Student: The target is a DhaL domain-containing protein: MQRDLSSIFNAVGEALRQNRDLFNQADPVNRNHGDHMVQVFELAARAADEKRDASVAEAMEYGAHLLDMQADNGSAQMYAHGLGQLARQLRRYDLTLDDLLLYVQGALSKDKDSGAGDLSVLNQPASGRPLEPGASSGDVLKALMNGLAGWGQIESGQVPTDNPLDMGALFEFGMAYIQAKQRGGSRIEILADAAASVSPLSKTPHRYLSGKLAIQALLTAMQGTSTGLLA

The starting nanobody, numbered sequentially, is: QVQLVESGGGLVQAGGSLRLSCAASGFTSPVWRMEWYRQAPGKEREGVAAISNRGHGTRYADSVKGRFTISRDNAKNTVYLQMNSLKPEDTAVYYCNVKAQDEGDDLTSYWGQGTQVTVSA

This is the structural model for those sequences.
């Protein structure tokens, strides 16, 4: 089956629906965080479906717009910001969904050598690893790290900057990855933990919990249905 | 505490222009969206325009598209509504609305007192 952005977001929505009540109960104030997380990815999937003939960046921008304008909850606003930041980076580096899928699938399928190979892909600056023709893994890594860093600038009244991140952002993610790896789990679980840990989601326990699951589901959907036979 | 101060309303002839302003202060939580609503006598309040704080876009009611422009100045925490080619049916009280995050995951609406716009034929 072809993996498109709408099907990826729908898979995330399904994982969130399966844990809806858990996330509602984890919400100490409104007891509705699970409901909001499901809404976020249902709207994102709808936006991606309506923009299926557009670029991935345009589809994500439209998703951010729908979340901003049609959903009156804090989760929708935070994830709109994240989608918007990522869309800006994908447009900046002219990246397609296939570029993202190939990078993620490659990162997830790497054999257990010494572990250093996997970490070197995530920890190295983009300029330090030349790639084959076409979209470079350095460009994908820069887009992902810049998008995550821009999402981390979410504060009241603050305008996000487009400054490229380099060693600081990579160091923070690398340390989070090492700490997550010590807790154990699959590579997807470790990557999702690290990404959630360096994002604004880490400031609030229930947002960290739901965010880690959403990223796990996202990475799983991007990998496809292969369960480790892909190596 | 939280205050929303609207200004810029008044009387104008059809075809004219007005610029509304709404200055927001006293917020300690993220302000995610600023909006303009209007209410004509005997009618329900309706949304006119909305703008996000992150530049993800704007939204307009169909009846005002191409004539009204919403903008914001984040440094002044102020939202504007430029109203051009005004029609008598634009006559209403215009309200500023700010959506800010509460302590949890909900958004809370804050409303201004409104400013009268009257468009004479």
């Amino acid at each position: 089956m072809q993996r498109d952005l709408s099907s990826i977001f729908n898979a995330v929505g399904e994982a969130l629906r399966q844990n809806r009540d858990l996330f509602n109960q984890a919400d100490p104030v409104n007891r509705n965080h699970g409901d909001h997380m499901v809404q976020v990815f249902e709207l994102a999937a709808r936006a991606a479906d309506e923009k299926r003939d557009a670029s991935v960046a345009e589809a994500m921008e439209y998703g951010a717009h729908l979340l901003d304008m049609q959903a009156d909850n804090g989760s929708a606003q935070m994830y709109a910001h994240g989608l918007g930041q990522l869309a800006r980076q994908l447009r900046r580096y002219d990246l397609t969904l296939d570029d993202l899928l190939l990078y993620v699938q490659g990162a997830l399928s790497k054999d257990k050598d010494s572990g250093a190979g996997d970490l070197s892909v995530l920890n190295q600056p983009a300029s330090g690893r030349p790639l084959e023709p076409g979209a470079s893994s350095g460009d994908v890594l820069k887009a992902l790290m810049n998008g995550l860093a821009g999402w981390g600038q979410i504060e009241s009244g603050q305008v996000p900057t487009d400054n490229p991140l380099d060693m600081g952002a990579l160091f923070e993610f690398g340390m989070a990855y090492i700490q997550a790896k010590q807790r154990g789990g699959s590579r997807i679980e470790i990557l999702a933990d690290a990404a959630a840990s360096v994002s604004p989601l880490s400031k609030t326990p229930h947002r960290y919990l739901s965010g880690k699951l959403a990223i796990q589901a996202l990475l799983t959907a991007m990998q496809g249905t292969s369960t480790g036979l892909l190596a | 505490q939280v205050q929303l101060v609207e200004s810029g309303g008044g009387l104008v002839q059809a075809g004219g222009s007005l610029r509304l302003s709404c200055a927001a202060s006293g917020f300690t939580s993220p302000v995610w969206r600023m909006e303009w609503y209007r209410q004509a006598p005997g009618k329900e309040r309706e949304g006119v325009a909305a703008i996000s704080n992150r530049g993800h876009g704007t939204r307009y009611a169909d009846s005002v598209k191409g004539r009204f422009t919403i903008s914001r100045d984040n440094a002044k925490n102020t939202v504007y509504l430029q109203m051009n080619s005004l029609k008598p049916e634009d006559t209403a009280v215009y309200y500023c609305n700010v959506k800010a995050q509460d302590e949890g995951d909900d958004l809370t609406s804050y409303w201004g007192q409104g400013t009268q716009v009257t468009v004479s034929a």

Tutor: Every structure and outcome here is a computed prediction, unconfirmed by experiment.

Student: Which binds more strongly, the starting nanobody or its S29D, Q101M, D106T variant?

Tutor: The start, by a wide predicted margin. Binder D106 hydrogen-bonds to target N30 and N32, while S29 and Q101 contribute little contact. Threonine may not preserve those bonds, but the variant has no reliable pose to inspect.

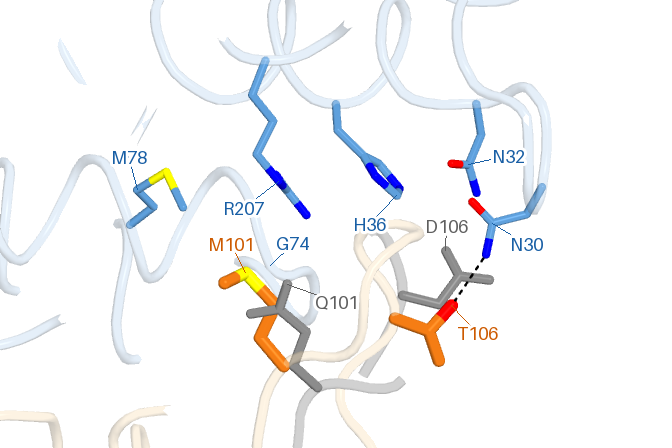
D106T and Q101M near target N30, N32 and R207, with old side chains gray, new ones orange and target residues blue. The close-ups each come from a single predicted structure, whose polar contacts are dashed; the text goes by what most predictions agree on, which may be fewer bonds.

Student: Do D102S and G104I compromise binding?

Tutor: Yes, severely, in the prediction. Binder D102 only grazes target N30, but G104's backbone hydrogen-bonds to target R207. Branched isoleucine might restrict this CDR3 loop, though without a dependable pose the cause stays open.

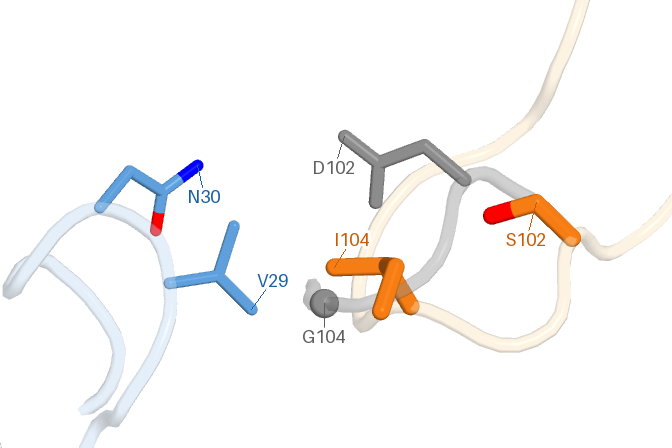
G104I and D102S near target V29 and N30.

Student: Is the G104Y, D105E variant tighter or looser?

Tutor: Tighter, as modelled, so it becomes the running best. The pose shifts: binder Y104 rests against target V29, and E105 trades aspartate's bonding network for a backbone hydrogen bond to target R207. Binder R33 gains a salt bridge to target D68. Neither substitution can take sole credit.

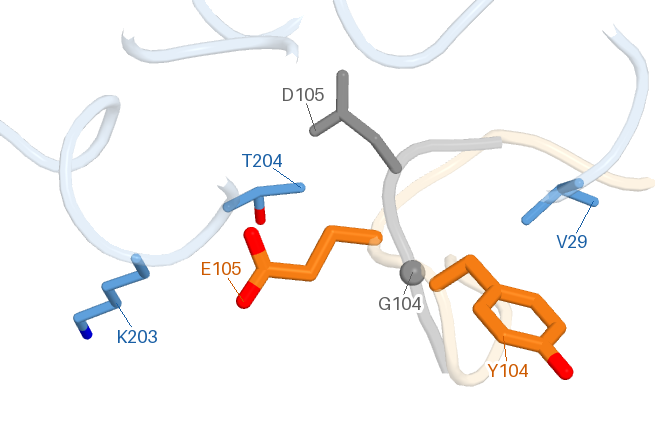
D105E and G104Y near target V29, K203 and T204, with the old binder laid onto the new pose.

Student: Verdict on Q101E, D106E and L107K?

Tutor: Predicted to be strongly detrimental. Binder Q101 has no stable contact, D106 bonds to target G74's backbone, and L107 lies against target D72, N73 and Q77. Disturbing both contacts may unseat the loop, but the variant's placement is uncertain.

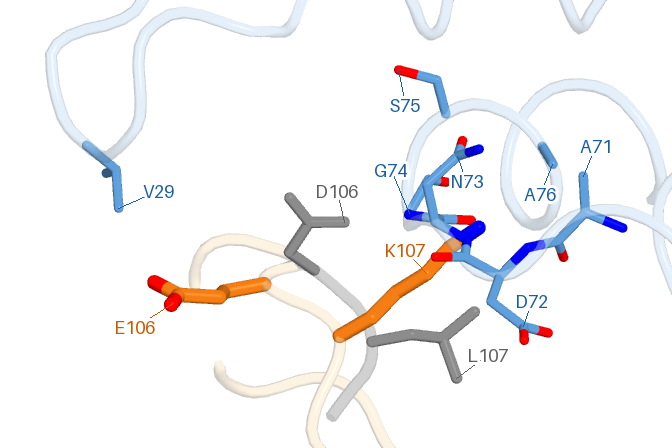
L107K and D106E near target D72, N73 and G74, with the variant laid onto the earlier pose.

Student: How does P30E with R54L rank against the running best?

Tutor: The running best appears far stronger in the prediction. Binder P30 has no lasting contact, and R54 only brushes target D68, H81 and I154. Such light contacts don't explain why the variant finds no convincing pose.

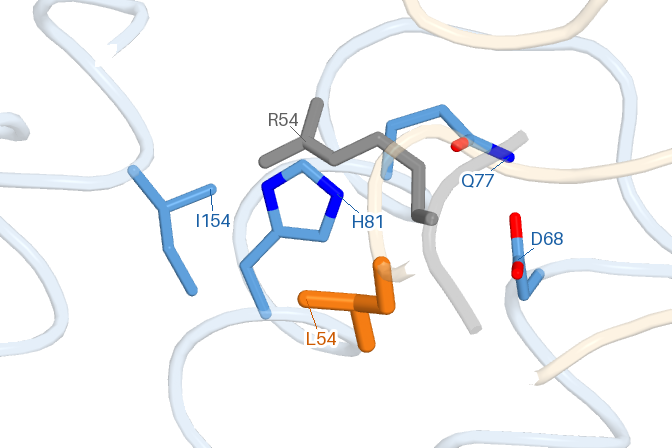
R54L near target D68, H81 and I154.

Student: Do P30N, Y104G and L107A compromise binding?

Tutor: No, they strengthen predicted binding and are carried forward. Binder position 30 still has no stable contact, G104 gives up packing against target V29, and A107 keeps only target D72. Meanwhile, binder W32 gains contact with target D72, N73 and G74, perhaps using room that leucine vacates.

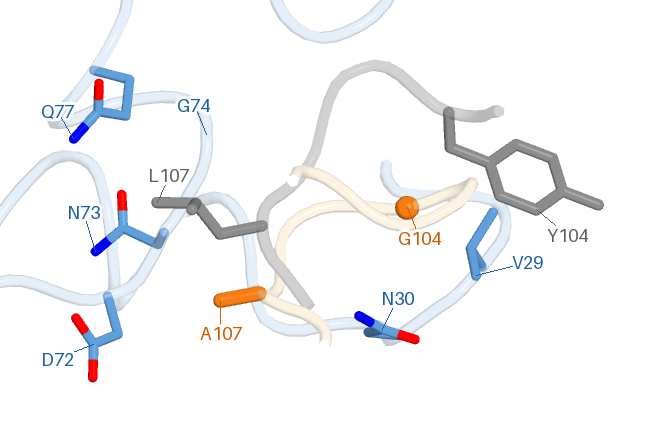
L107A and Y104G near target V29, D72 and N73.

Student: Tighter or looser with R54L, E105D and D106Y?

Tutor: Much looser, by prediction. Binder L54 loses arginine's hydrogen bond to target I154's backbone, and Y106 loses the bond to target N30. D105 keeps the salt bridge to target R207 but exchanges H206 for H36 as a partner. The lost polar contacts may add up.

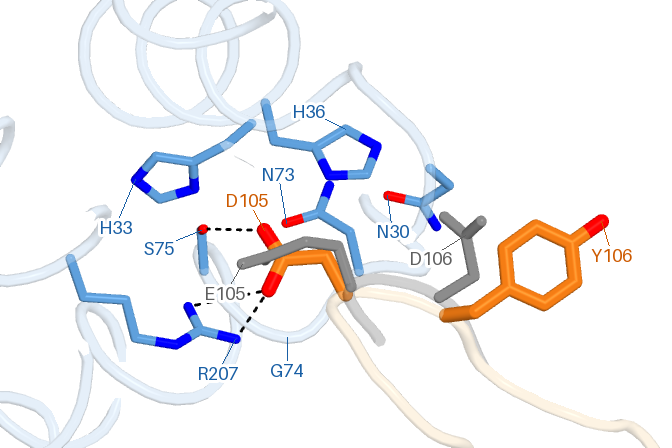
E105D and D106Y near target N30, H36 and R207.

Student: Verdict on I51V, G104K and E105Y?

Tutor: Highly detrimental, as computed. Binder E105 hydrogen-bonds to target H33, S75 and H206 and pairs with R207. Bulky, neutral tyrosine probably cannot fill that role, and lies against target M78 and K203 in a shifted pose. Binder K104 gains a backbone bond to target R207; position 51 remains marginal.

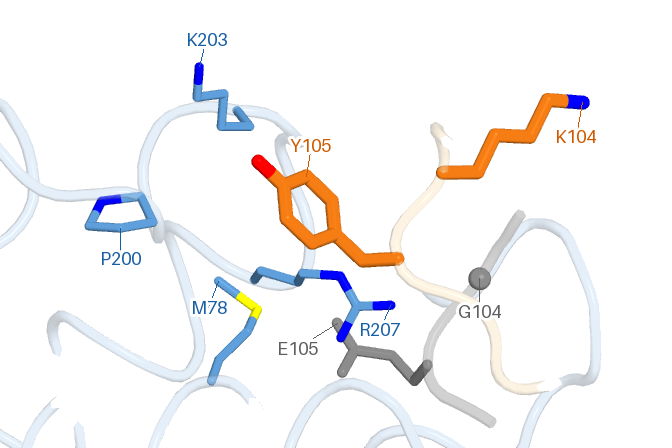
E105Y and G104K near target M78, K203 and R207, with the old binder laid onto the new pose.

Student: Which is stronger, the running best or the A50G, R54H, A107N variant?

Tutor: The running best is predicted to be far stronger. Binder A50 grazes target M69, A107 touches target D72, and R54 bonds to target I154. Histidine may lack arginine's reach, but no trustworthy pose emerges to check that.

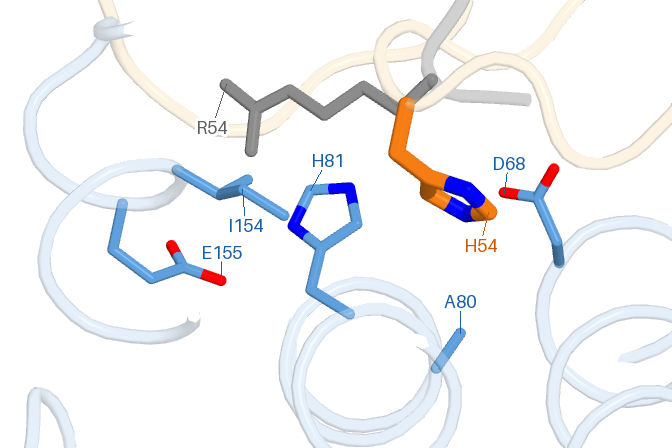
R54H near target D68, H81 and I154.

Student: Do I51M, R54S and E105D compromise binding?

Tutor: No, predicted binding is about the same, and the running best stays. Binder S54 hydrogen-bonds to target H81 instead of I154, D105 retains bonds to target S75 and R207, and M51 still skims target M69. Alternative polar contacts seem to compensate.

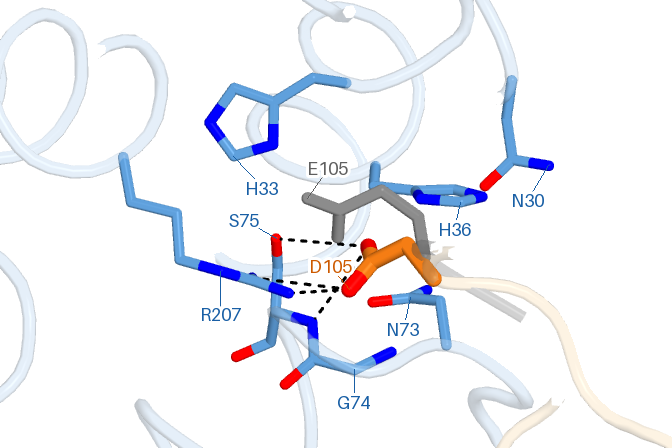
E105D near target H36, S75 and R207.

Student: Is the I51L, Q101E, D106E variant tighter or looser?

Tutor: Predicted tighter, making it the new running best. Binder E101 turns a glancing contact with target R207 into a salt bridge, and the longer E106 reaches target N32 as well as N30. L51 remains peripheral. Both glutamates also appear in an earlier, much poorer variant, so context seems to matter.

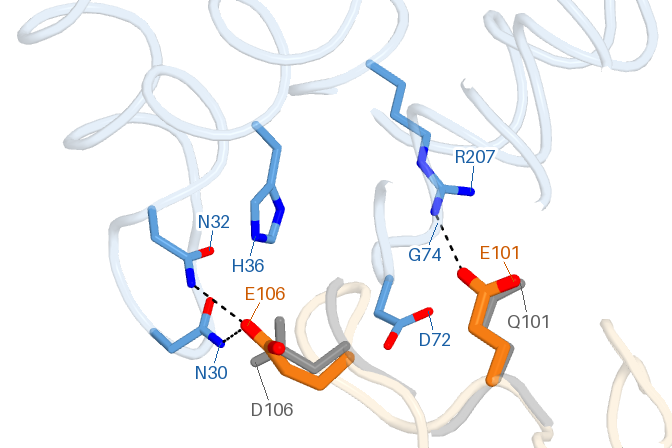
D106E and Q101E near target N30, N32 and R207.

Student: Verdict on S52D and E105T?

Tutor: Very detrimental in the prediction, with no reliable pose. Binder S52 hydrogen-bonds to target D68, which aspartate would probably repel. Threonine lacks the charge and length that E105 brings to target H33, H36, H206 and R207. Either could be responsible.

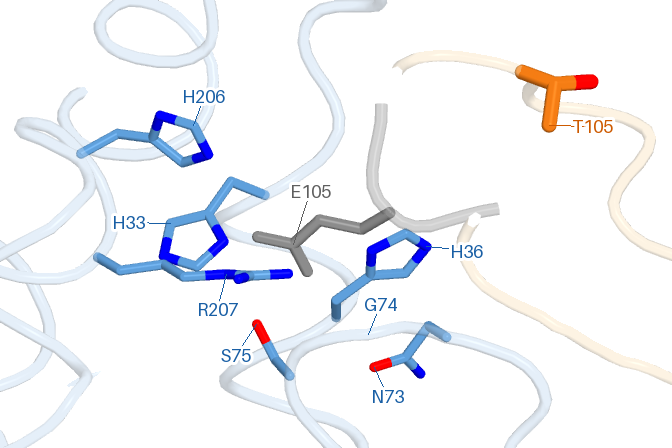
E105T near target H33, H36 and R207, with the variant laid onto the earlier pose.

Student: Rank T28D, L51I and E105D against the running best.

Tutor: The running best is expected to bind more strongly. Binder positions 28 and 51 make little or no contact. The shorter D105 keeps target H36, S75 and R207 but loses H33 and H206, and binder E101's salt bridge disappears, plausibly adding to the cost.

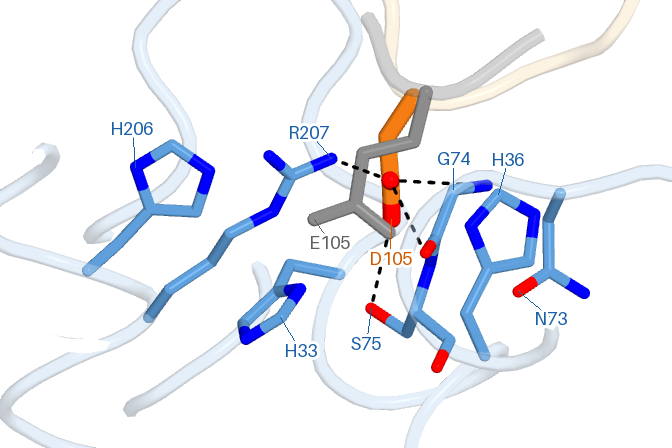
E105D near target H33, H206 and R207.

Student: Do D102R, A107K and S109D compromise binding?

Tutor: No, they improve modelled binding and are kept. Where alanine hardly reaches target D72, binder K107 lies against it and forms a salt bridge. Positions 102 and 109 have no stable contact before or after. That charge pair is a plausible cause, though not isolated, and K107 also occurs in a poor variant with different neighbours.

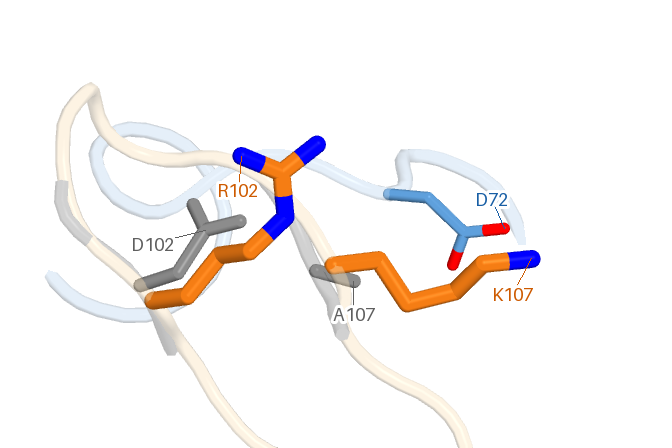
A107K and D102R with target D72.

Student: Which design is best overall?

Tutor: This last variant, with a confidently modelled interface and far better predicted binding than the start: QVQLVESGGGLVQAGGSLRLSCAASGFTSNVWRMEWYRQAPGKEREGVAALSNRGHGTRYADSVKGRFTISRDNAKNTVYLQMNSLKPEDTAVYYCNVKAEREGEEKTDYWGQGTQVTVSA

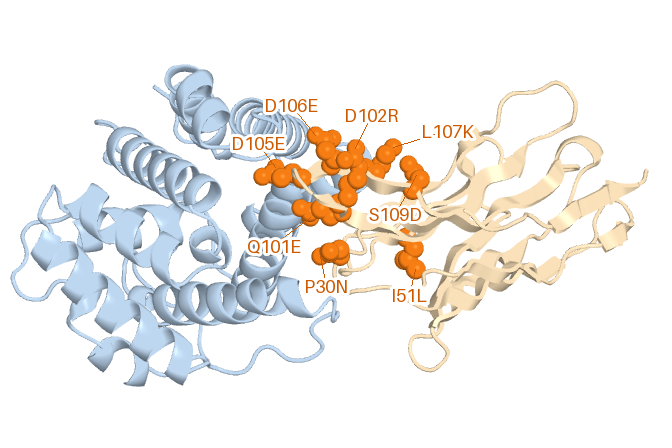
The final complex, with the target pale blue, the binder pale orange and side chains differing from the start as orange spheres.

Student: What does this target want from a binder?

Tutor: The predictions favor an acidic CDR3: glutamate at 105 for target H33, H36, S75 and R207, at 101 for R207, and at 106 for N30 and N32. Glycine fits at 104, though tyrosine can be accommodated.

Around the target's acidic D68 and D72, they favor positive or hydrogen-bonding partners: binder R33, K107 and S52. Binder W32, H56 and R59 add packing, though they, like R33, are never varied. Position 54 appears to suit arginine or serine.

They disfavor tyrosine or threonine at binder 105 or 106, aspartate at 52, and leucine or histidine at 54, though each warning rests on substitutions made in combination.